# Designing a minibinder for a DUF1566 protein

The target is a DUF1566 domain-containing protein from Betaproteobacteria. Its binding site is a set of strands rich in aromatic side chains, bordered by loops that carry charged, polar and further aromatic residues.

Target sequence: MTARESIISQLAEGEVYIGSITNADGAGHHVILLPGDVEKTWTEAMKWAKEAGGDLPNRVEQALLYANHSDRFKKDWYWSNQKDEDGFAWYQYFLNGSQSGISQYYRLRAVAVRRLPIQ

The binder has 82 residues and meets this site with two helices.

Starting binder sequence: MSEEERKATPDEIMAVIKAYSKELTEKGELNEGAPGGLTERMVLRRMDAYKQNNPEVTLAEFREKARKIKEDLVRRAEAAAQ

In silico complex, binder last:
């Protein structure tokens, strides 16, 4: 049984296996999408994702979500868990895959992911 | 109260920005990979900056100014491509 097959067999209802990310240092993680698609300010979205058992996606995970799983998302702006150097929170536009920062006080969509280490 | 008479809410501002970003995407006018190409960040930052510099802007005024910002950004991107 592969690591992927093992993870998929253990997913909770409504969870989706997205794929894995391996960094240049060899460390990495599997990305699992949690159920839920909400509209919140950045701080509210961060809290919501944590309470859902995960986190907002980081920008690399958002790129993976757009590239390979875009049909699961509305064509709208989705928060990431990252801020830029000016204090704006990063989002990804799922219509075109662009990423940018906006004031964290606007309400954008959010989804949550959880991460499992690659052994 | 009409759009011309009241301060735009943050949600109304975001809706206008999103509408223009969608329009530019669908018309194929964003080019994130090209030098001098029009990007999502350029649109968002310019329109949001106008709101931040004009906190009492009405929704009607913001729509009009956002349209002019969009036209300027498209014009600049076209000039850079020549």
């Amino acid at each position: 049984m592969t690591a992927r097959e093992s993870i998929i067999s253990q997913l909770a209802e409504g969870e989706v296996y997205i794929g894995s990310i391996t960094n240049a240092d060899g460390a990495g993680h599997h990305v699992i999408l949690l159920p839920g698609d909400v509209e919140k300010t950045w701080t509210e979205a961060m809290k919501w994702a944590k309470e859902a058992g995960g986190d907002l996606p980081n920008r690399v995970e958002q790129a993976l979500l757009y590239a390979n799983h875009s049909d699961r998302f509305k064509k709208d702006w989705y928060w990431s868990n990252q801020k830029d150097e000016d204090g704006f929170a990063w989002y990804q536009y799922f219509l075109n895959g662009s990423q940018s920062g906006i004031s964290q006080y606007y309400r954008l969509r959010a989804v949550a992911v959880r991460r499992l280490p690659i052994q | 109260m009409s759009e011309e008479e009241r301060k735009a809410t943050p949600d109304e501002i975001m809706a206008v920005i999103k509408a223009y970003s969608k329009e530019l995407t669908e018309k194929g006018e964003l080019n994130e990979g090209a030098p001098g190409g029009l990007t999502e960040r350029m649109v968002l930052r310019r329109m949001d900056a106008y709101k931040q510099n004009n906190p009492e802007v009405t929704l009607a005024e913001f729509r009009e100014k956002a349209r002019k910002i969009k036209e300027d950004l498209v014009r600049r991107a076209e000039a850079a491509a020549q």

All structures and binding effects described here are computed, and none is measured. Each variant makes one replacement in the parent, meaning the best design so far.

## Helix 1 and helix 2 at the rim of the site

Q: What happens when binder Pro10, in helix 1, changes to Asn?

A: Pro10 to Asn ranks far better, and this variant becomes the parent. Both side chains rest against target Tyr106, while binder Glu40 trades a hydrogen bond to target Trp77 for one to Asn96. These contacts hardly explain so large a gain. Asn may suit the local backbone better than the rigid proline ring.

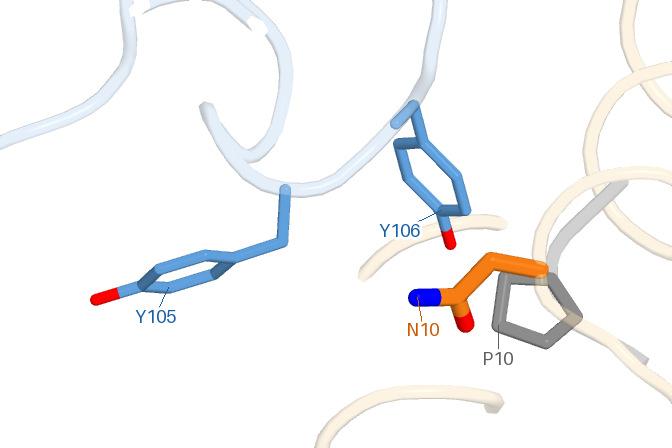
Pro10 to Asn beside target Tyr105 and Tyr106, with the old side chain gray, the new one orange and target residues blue. Throughout, dashed lines are the polar contacts of just the one model drawn; the text follows the consensus of the predictions, so the two can differ.

Q: How does binder Arg41 to Asp, in helix 2, fare?

A: The modelled interaction gets weaker. Arg41 only grazes target Ser100 and Asp hydrogen-bonds to it, but binder Glu40 loses its bond to target Asn96. A negative charge may be unwelcome near the target's acidic loop around Asp84.

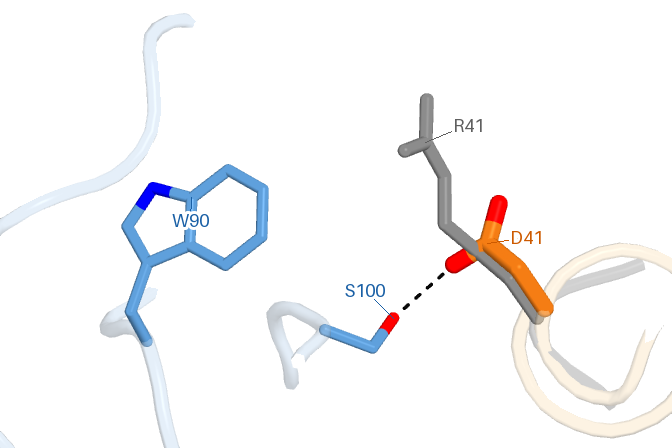
Arg41 to Asp, with target Trp90 and Ser100.

Q: What does binder Lys18 to Arg do in helix 1?

A: It is computed to be strongly unfavorable. Lys18 forms a salt bridge with target Asp76 and lies against Trp77, whereas the Arg variant cannot be placed reliably on the target. The charge is unchanged, so the bulkier guanidinium group may be the difficulty.

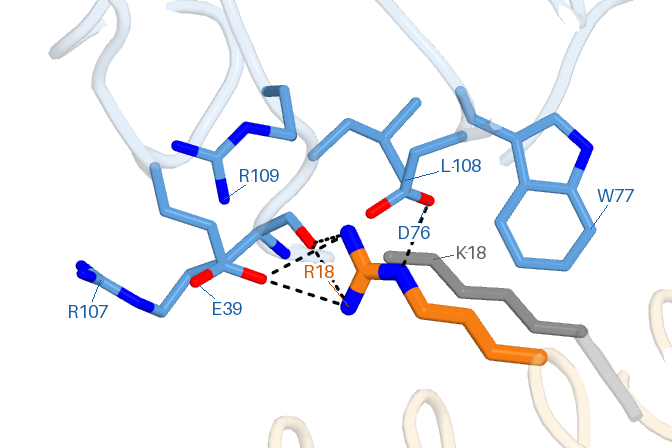
Lys18 to Arg among target Asp76, Trp77, Arg107 and Leu108.

Q: What follows from the charge reversal of binder Arg45 to Glu, in helix 2?

A: The variant ranks worse. Arg45 pairs with target Asp84 and leans on Phe88, while Glu finds no lasting partner. Binder Arg41 takes over the salt bridge, and binder Glu40 loses its bond to target Asn96. Again, an acid seems poorly matched to this acidic loop.

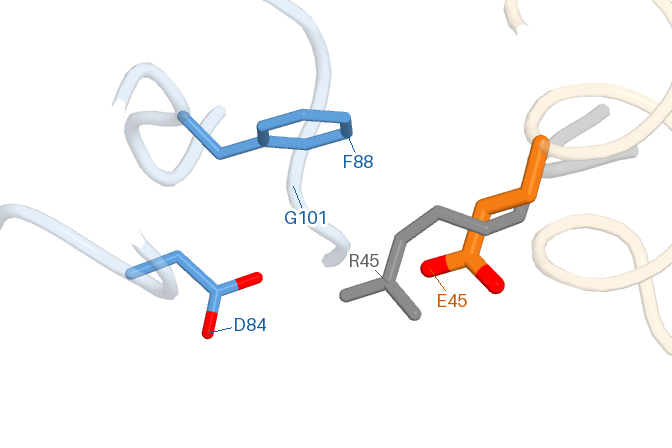
Arg45 to Glu, with target Asp84, Phe88 and Gly101.

## Around target Tyr106 and Trp77

Q: How does binder Asn10 to Tyr compare with the parent?

A: It ranks far worse. Asn10 sits against target Tyr106, but with Tyr no dependable binding arrangement emerges. Both Pro and Asn are accommodated here, which suggests that a large aromatic ring lacks room.

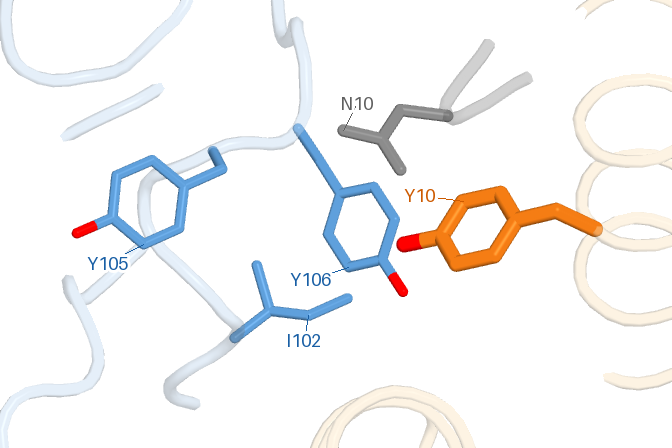
Asn10 to Tyr, overlaid on the parent's pose, with target Ile102, Tyr105 and Tyr106.

Q: What is the effect of binder Met14 to Ser, in helix 1?

A: This replacement is expected to hurt badly. Met14 nestles among target Trp77, Ile102, Tyr106 and Leu108, and with Ser the binder's placement becomes uncertain. A short polar side chain probably leaves this hydrophobic patch unfilled.

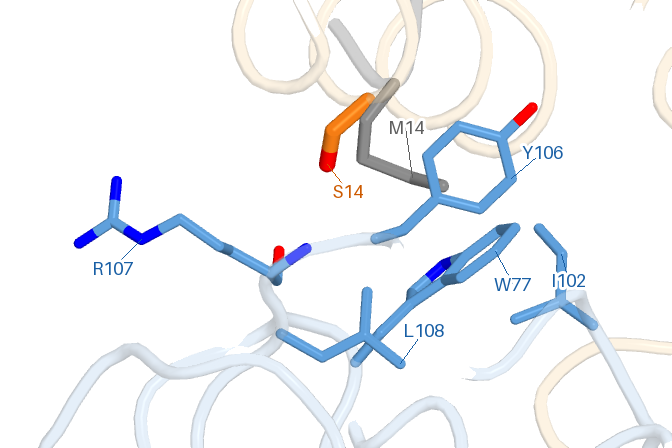
Met14 to Ser, overlaid on the parent's pose, with target Trp77, Ile102, Tyr106 and Leu108.

Q: Where does binder Gln52 to Tyr, in helix 2, rank?

A: It ranks worse than the parent. Gln52 hydrogen-bonds to target Tyr106, whereas the new ring makes no consistent contact. Binder Asp48 also stops packing against Tyr106. The flexible amide apparently reaches a partner that the stiffer ring cannot.

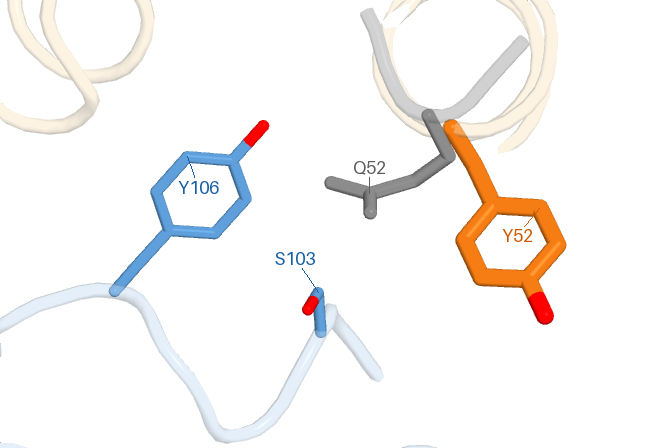
Gln52 to Tyr near target Ser103 and Tyr106.

Q: What comes of binder Ser21 to Ile, in helix 1?

A: The modelled interaction gets stronger, and Ile21 joins Asn10 in the parent. Ser touches target Trp77 alone, while Ile reaches both Trp77 and Tyr93. Binder Glu40 also gains a hydrogen bond to target Tyr91 and loses one to Asn96. Covering two aromatic rings with a hydrophobic side chain is the likely benefit.

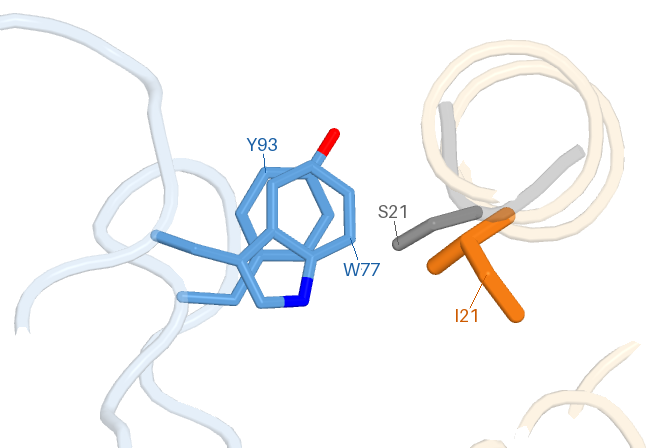
Ser21 to Ile, with target Trp77 and Tyr93.

Q: How does the design respond to binder Ile13 to Val, in helix 1?

A: The ranking is essentially unchanged, so the parent keeps Ile13. Either side chain packs against target Tyr106, suggesting that the extra carbon of Ile adds little.

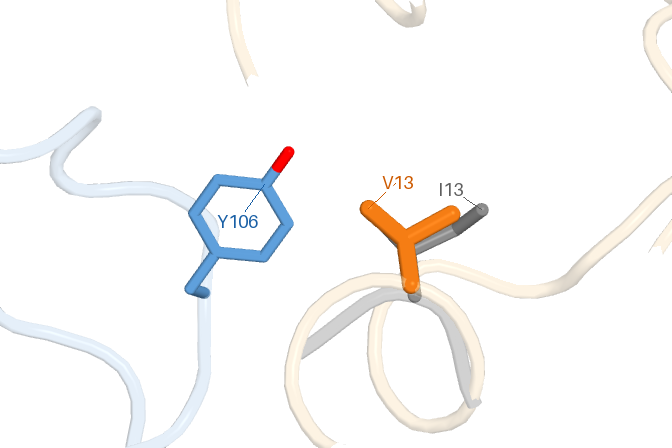
Ile13 to Val beside target Tyr106.

## The target's charged loops

Q: What happens with binder Arg41 to Lys?

A: The replacement is computed to be unfavorable. In the current parent, Arg41 forms a salt bridge with target Asp84, but Lys merely brushes Ser100. Since both Lys and Asp fall short, the reach and forked tip of Arg may matter along with its charge.

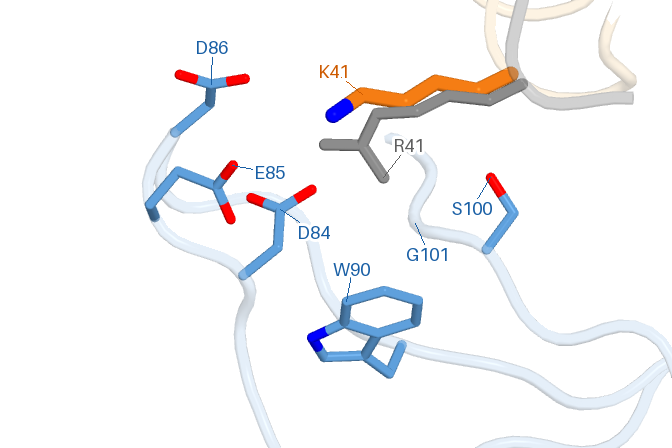
Arg41 to Lys among target Asp84, Glu85, Asp86 and Ser100.

Q: How does binder Lys18 to Glu turn out?

A: It ranks far worse. The parent's Lys engages target Asp76 and Trp77, while the variant yields no trustworthy model of the complex. Repulsion between Glu and Asp76 is a plausible cause, although the earlier Arg variant indicates that positive charge alone is insufficient.

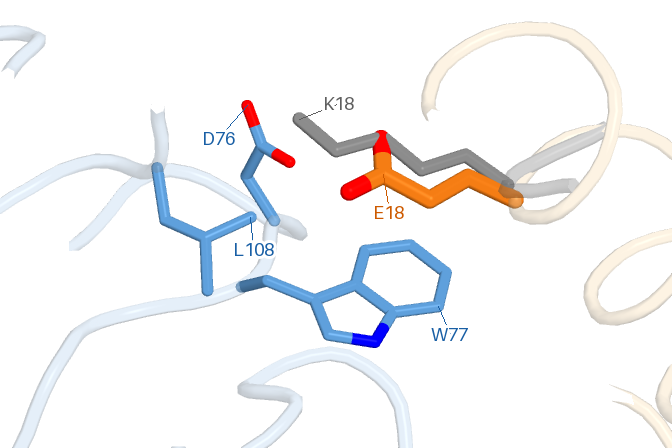
Lys18 to Glu, overlaid on the parent's pose, with target Asp76, Trp77 and Leu108.

Q: What does binder Asp11 to Asn do in helix 1?

A: The modelled interaction gets much weaker. Asp11 makes a salt bridge with target Arg107, which Asn scarcely contacts. The two side chains are nearly the same shape, so the result points to the lost charge.

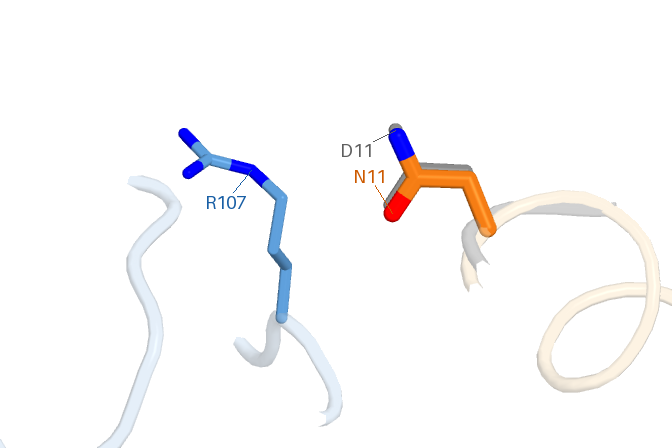
Asp11 to Asn beside target Arg107.

Q: What about the hydrophobic replacement of binder Asp11 to Leu?

A: It is expected to hurt greatly. Leu cannot form the salt bridge to target Arg107, and the variant has no reliable docked position. Hydrophobic bulk appears to be no substitute for the ion pair.

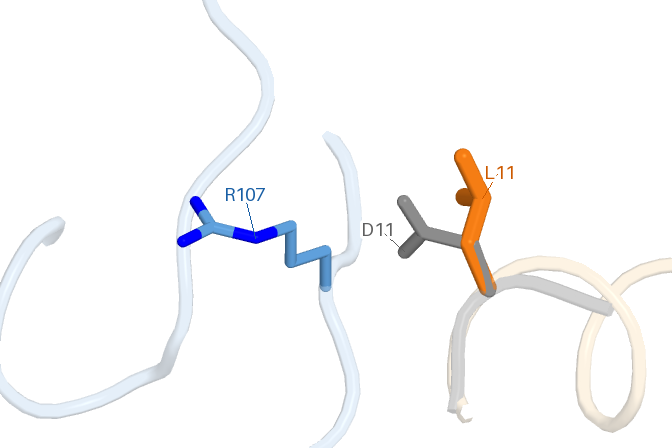
Asp11 to Leu, with target Arg107.

Q: How does binder Asp11 to Ser fare?

A: This variant ranks far worse too. The salt bridge with target Arg107 gives way to a glancing contact. Ser can form hydrogen bonds, but its short, neutral side chain probably attracts Arg too little.

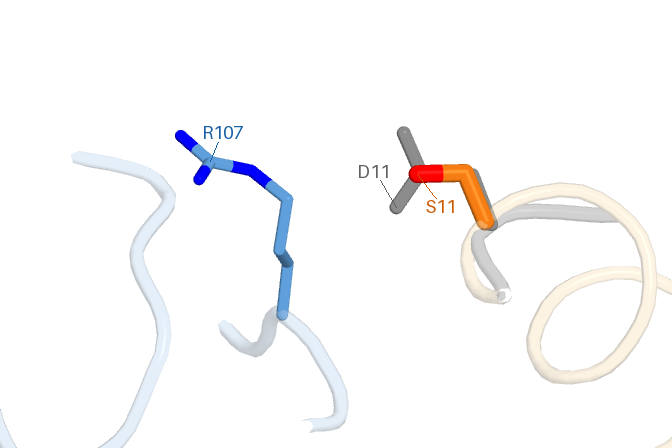
Asp11 to Ser near target Arg107.

Q: What does binder Lys18 to Arg do now that the parent carries Ile21?

A: It is again computed to be strongly unfavorable. This time Arg keeps both the salt bridge to target Asp76 and the packing against Trp77. Binder Glu32 gains contact with target Asn96, as does binder Glu40 with Trp77. However, binder Met14 loses target Ile102 and Leu108, and binder Arg45 loses its bridge to target Asp84. Accommodating Arg may shift the binder at the expense of contacts elsewhere.

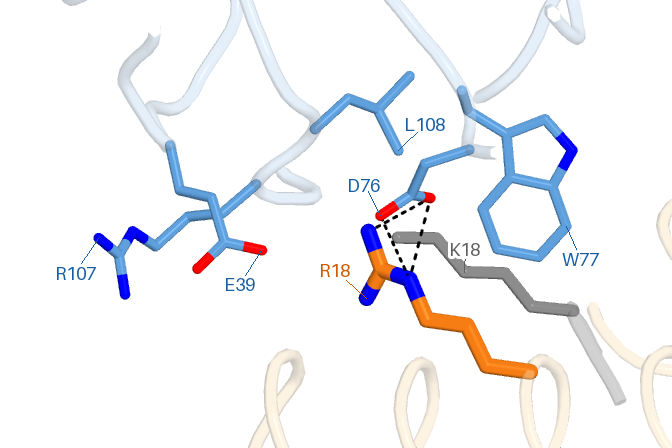
Lys18 to Arg, with target Asp76, Trp77, Arg107 and Leu108.

Q: What is the result of binder Asp11 to His?

A: The modelled interaction gets far weaker. Where Asp pairs with target Arg107, the mostly neutral His holds no persistent contact. Like Asn, Leu and Ser, it lacks the negative charge this position seems to need.

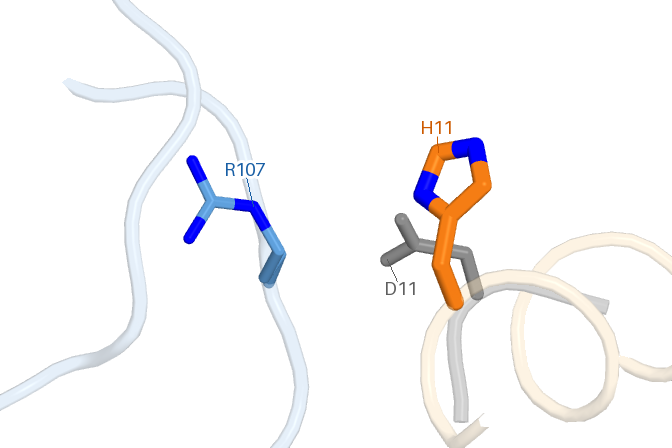
Asp11 to His beside target Arg107.

## The strands near target Tyr91 and Tyr93

Q: What happens when binder Leu44, in helix 2, changes to Val?

A: Leu44 to Val is expected to help, and it is carried into the parent. Leu contacts target Tyr91 and Ile102, while Val contacts Trp77 and Ile102. Binder Asp48 adds packing against Ile102 and a hydrogen bond to the backbone of target Ser103, and binder Glu40 regains its bond to target Asn96. The smaller side chain may let helix 2 settle closer.

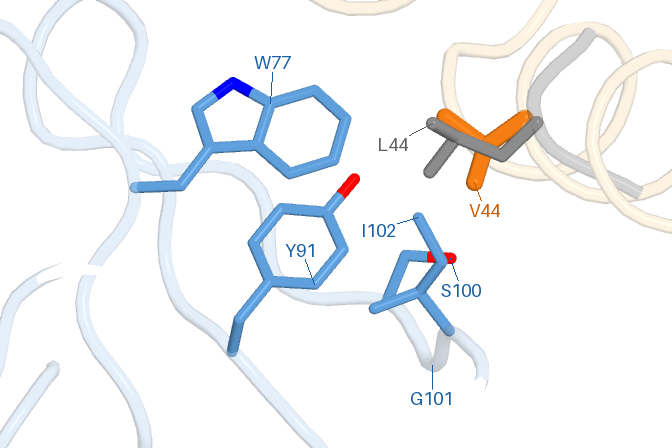
Leu44 to Val among target Trp77, Tyr91 and Ile102.

Q: How does binder Lys22 to Arg, in helix 1, compare?

A: It ranks about level with the parent, which keeps Lys22. Lys skims target Tyr93 and Leu95, and Arg packs against Leu95. This peripheral contact seems to count for little.

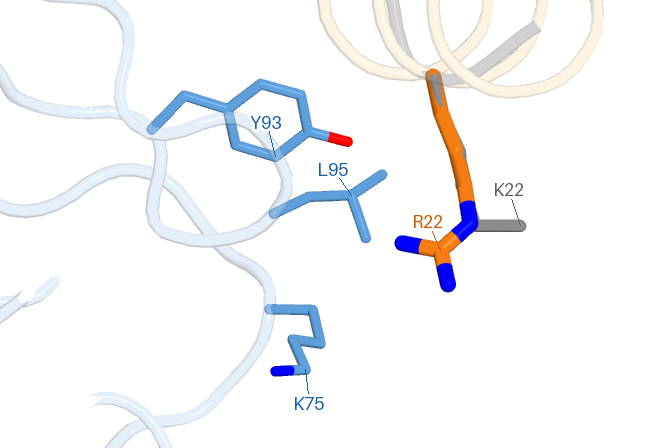
Lys22 to Arg, with target Lys75, Tyr93 and Leu95.

## The whole interface

The best design overall combines Pro10 to Asn, Ser21 to Ile and Leu44 to Val. It ranks far better than the start, and its interface is predicted with confidence.

Final binder sequence: MSEEERKATNDEIMAVIKAYIKELTEKGELNEGAPGGLTERMVVRRMDAYKQNNPEVTLAEFREKARKIKEDLVRRAEAAAQ

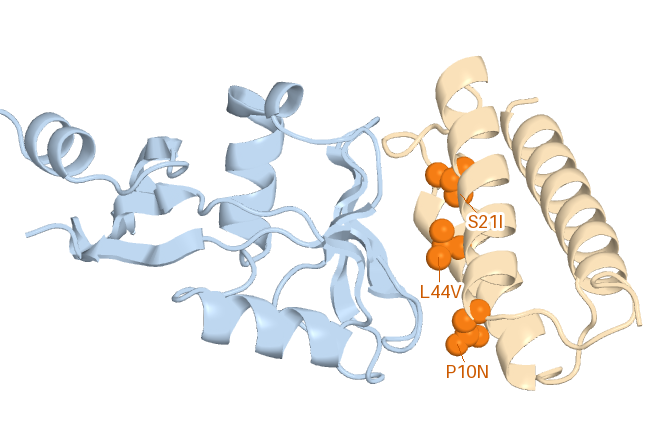
The final complex, with the target pale blue, the binder pale orange and side chains that differ from the start as orange spheres.

On binder helix 1, the predictions favor a hydrophobic Met14 against target Trp77, Ile102, Tyr106 and Leu108, flanked by two salt bridges. Binder Asp11 supplies the negative charge for target Arg107, and binder Lys18 supplies a slender positive side chain for target Asp76. A compact Asn is favored at binder position 10, and a hydrophobic Ile at 21 to span target Trp77 and Tyr93. Binder positions 13 and 22 tolerate the conservative replacements tried.

On helix 2, they favor a small hydrophobic Val44, a polar Gln52, and Arg at 41 and 45, which in the final model pair with target Asp84 and Asp86, respectively. Binder Glu40 and Asp48 provide hydrogen bonds, though no variant tests them directly.

The predictions weigh most heavily against removing the binder's charge at 11, shrinking Met14 to Ser, placing Tyr at 10, or exchanging Lys18 for Glu or even Arg. They also disfavor acids at 41 and 45, Lys at 41 and Tyr at 52.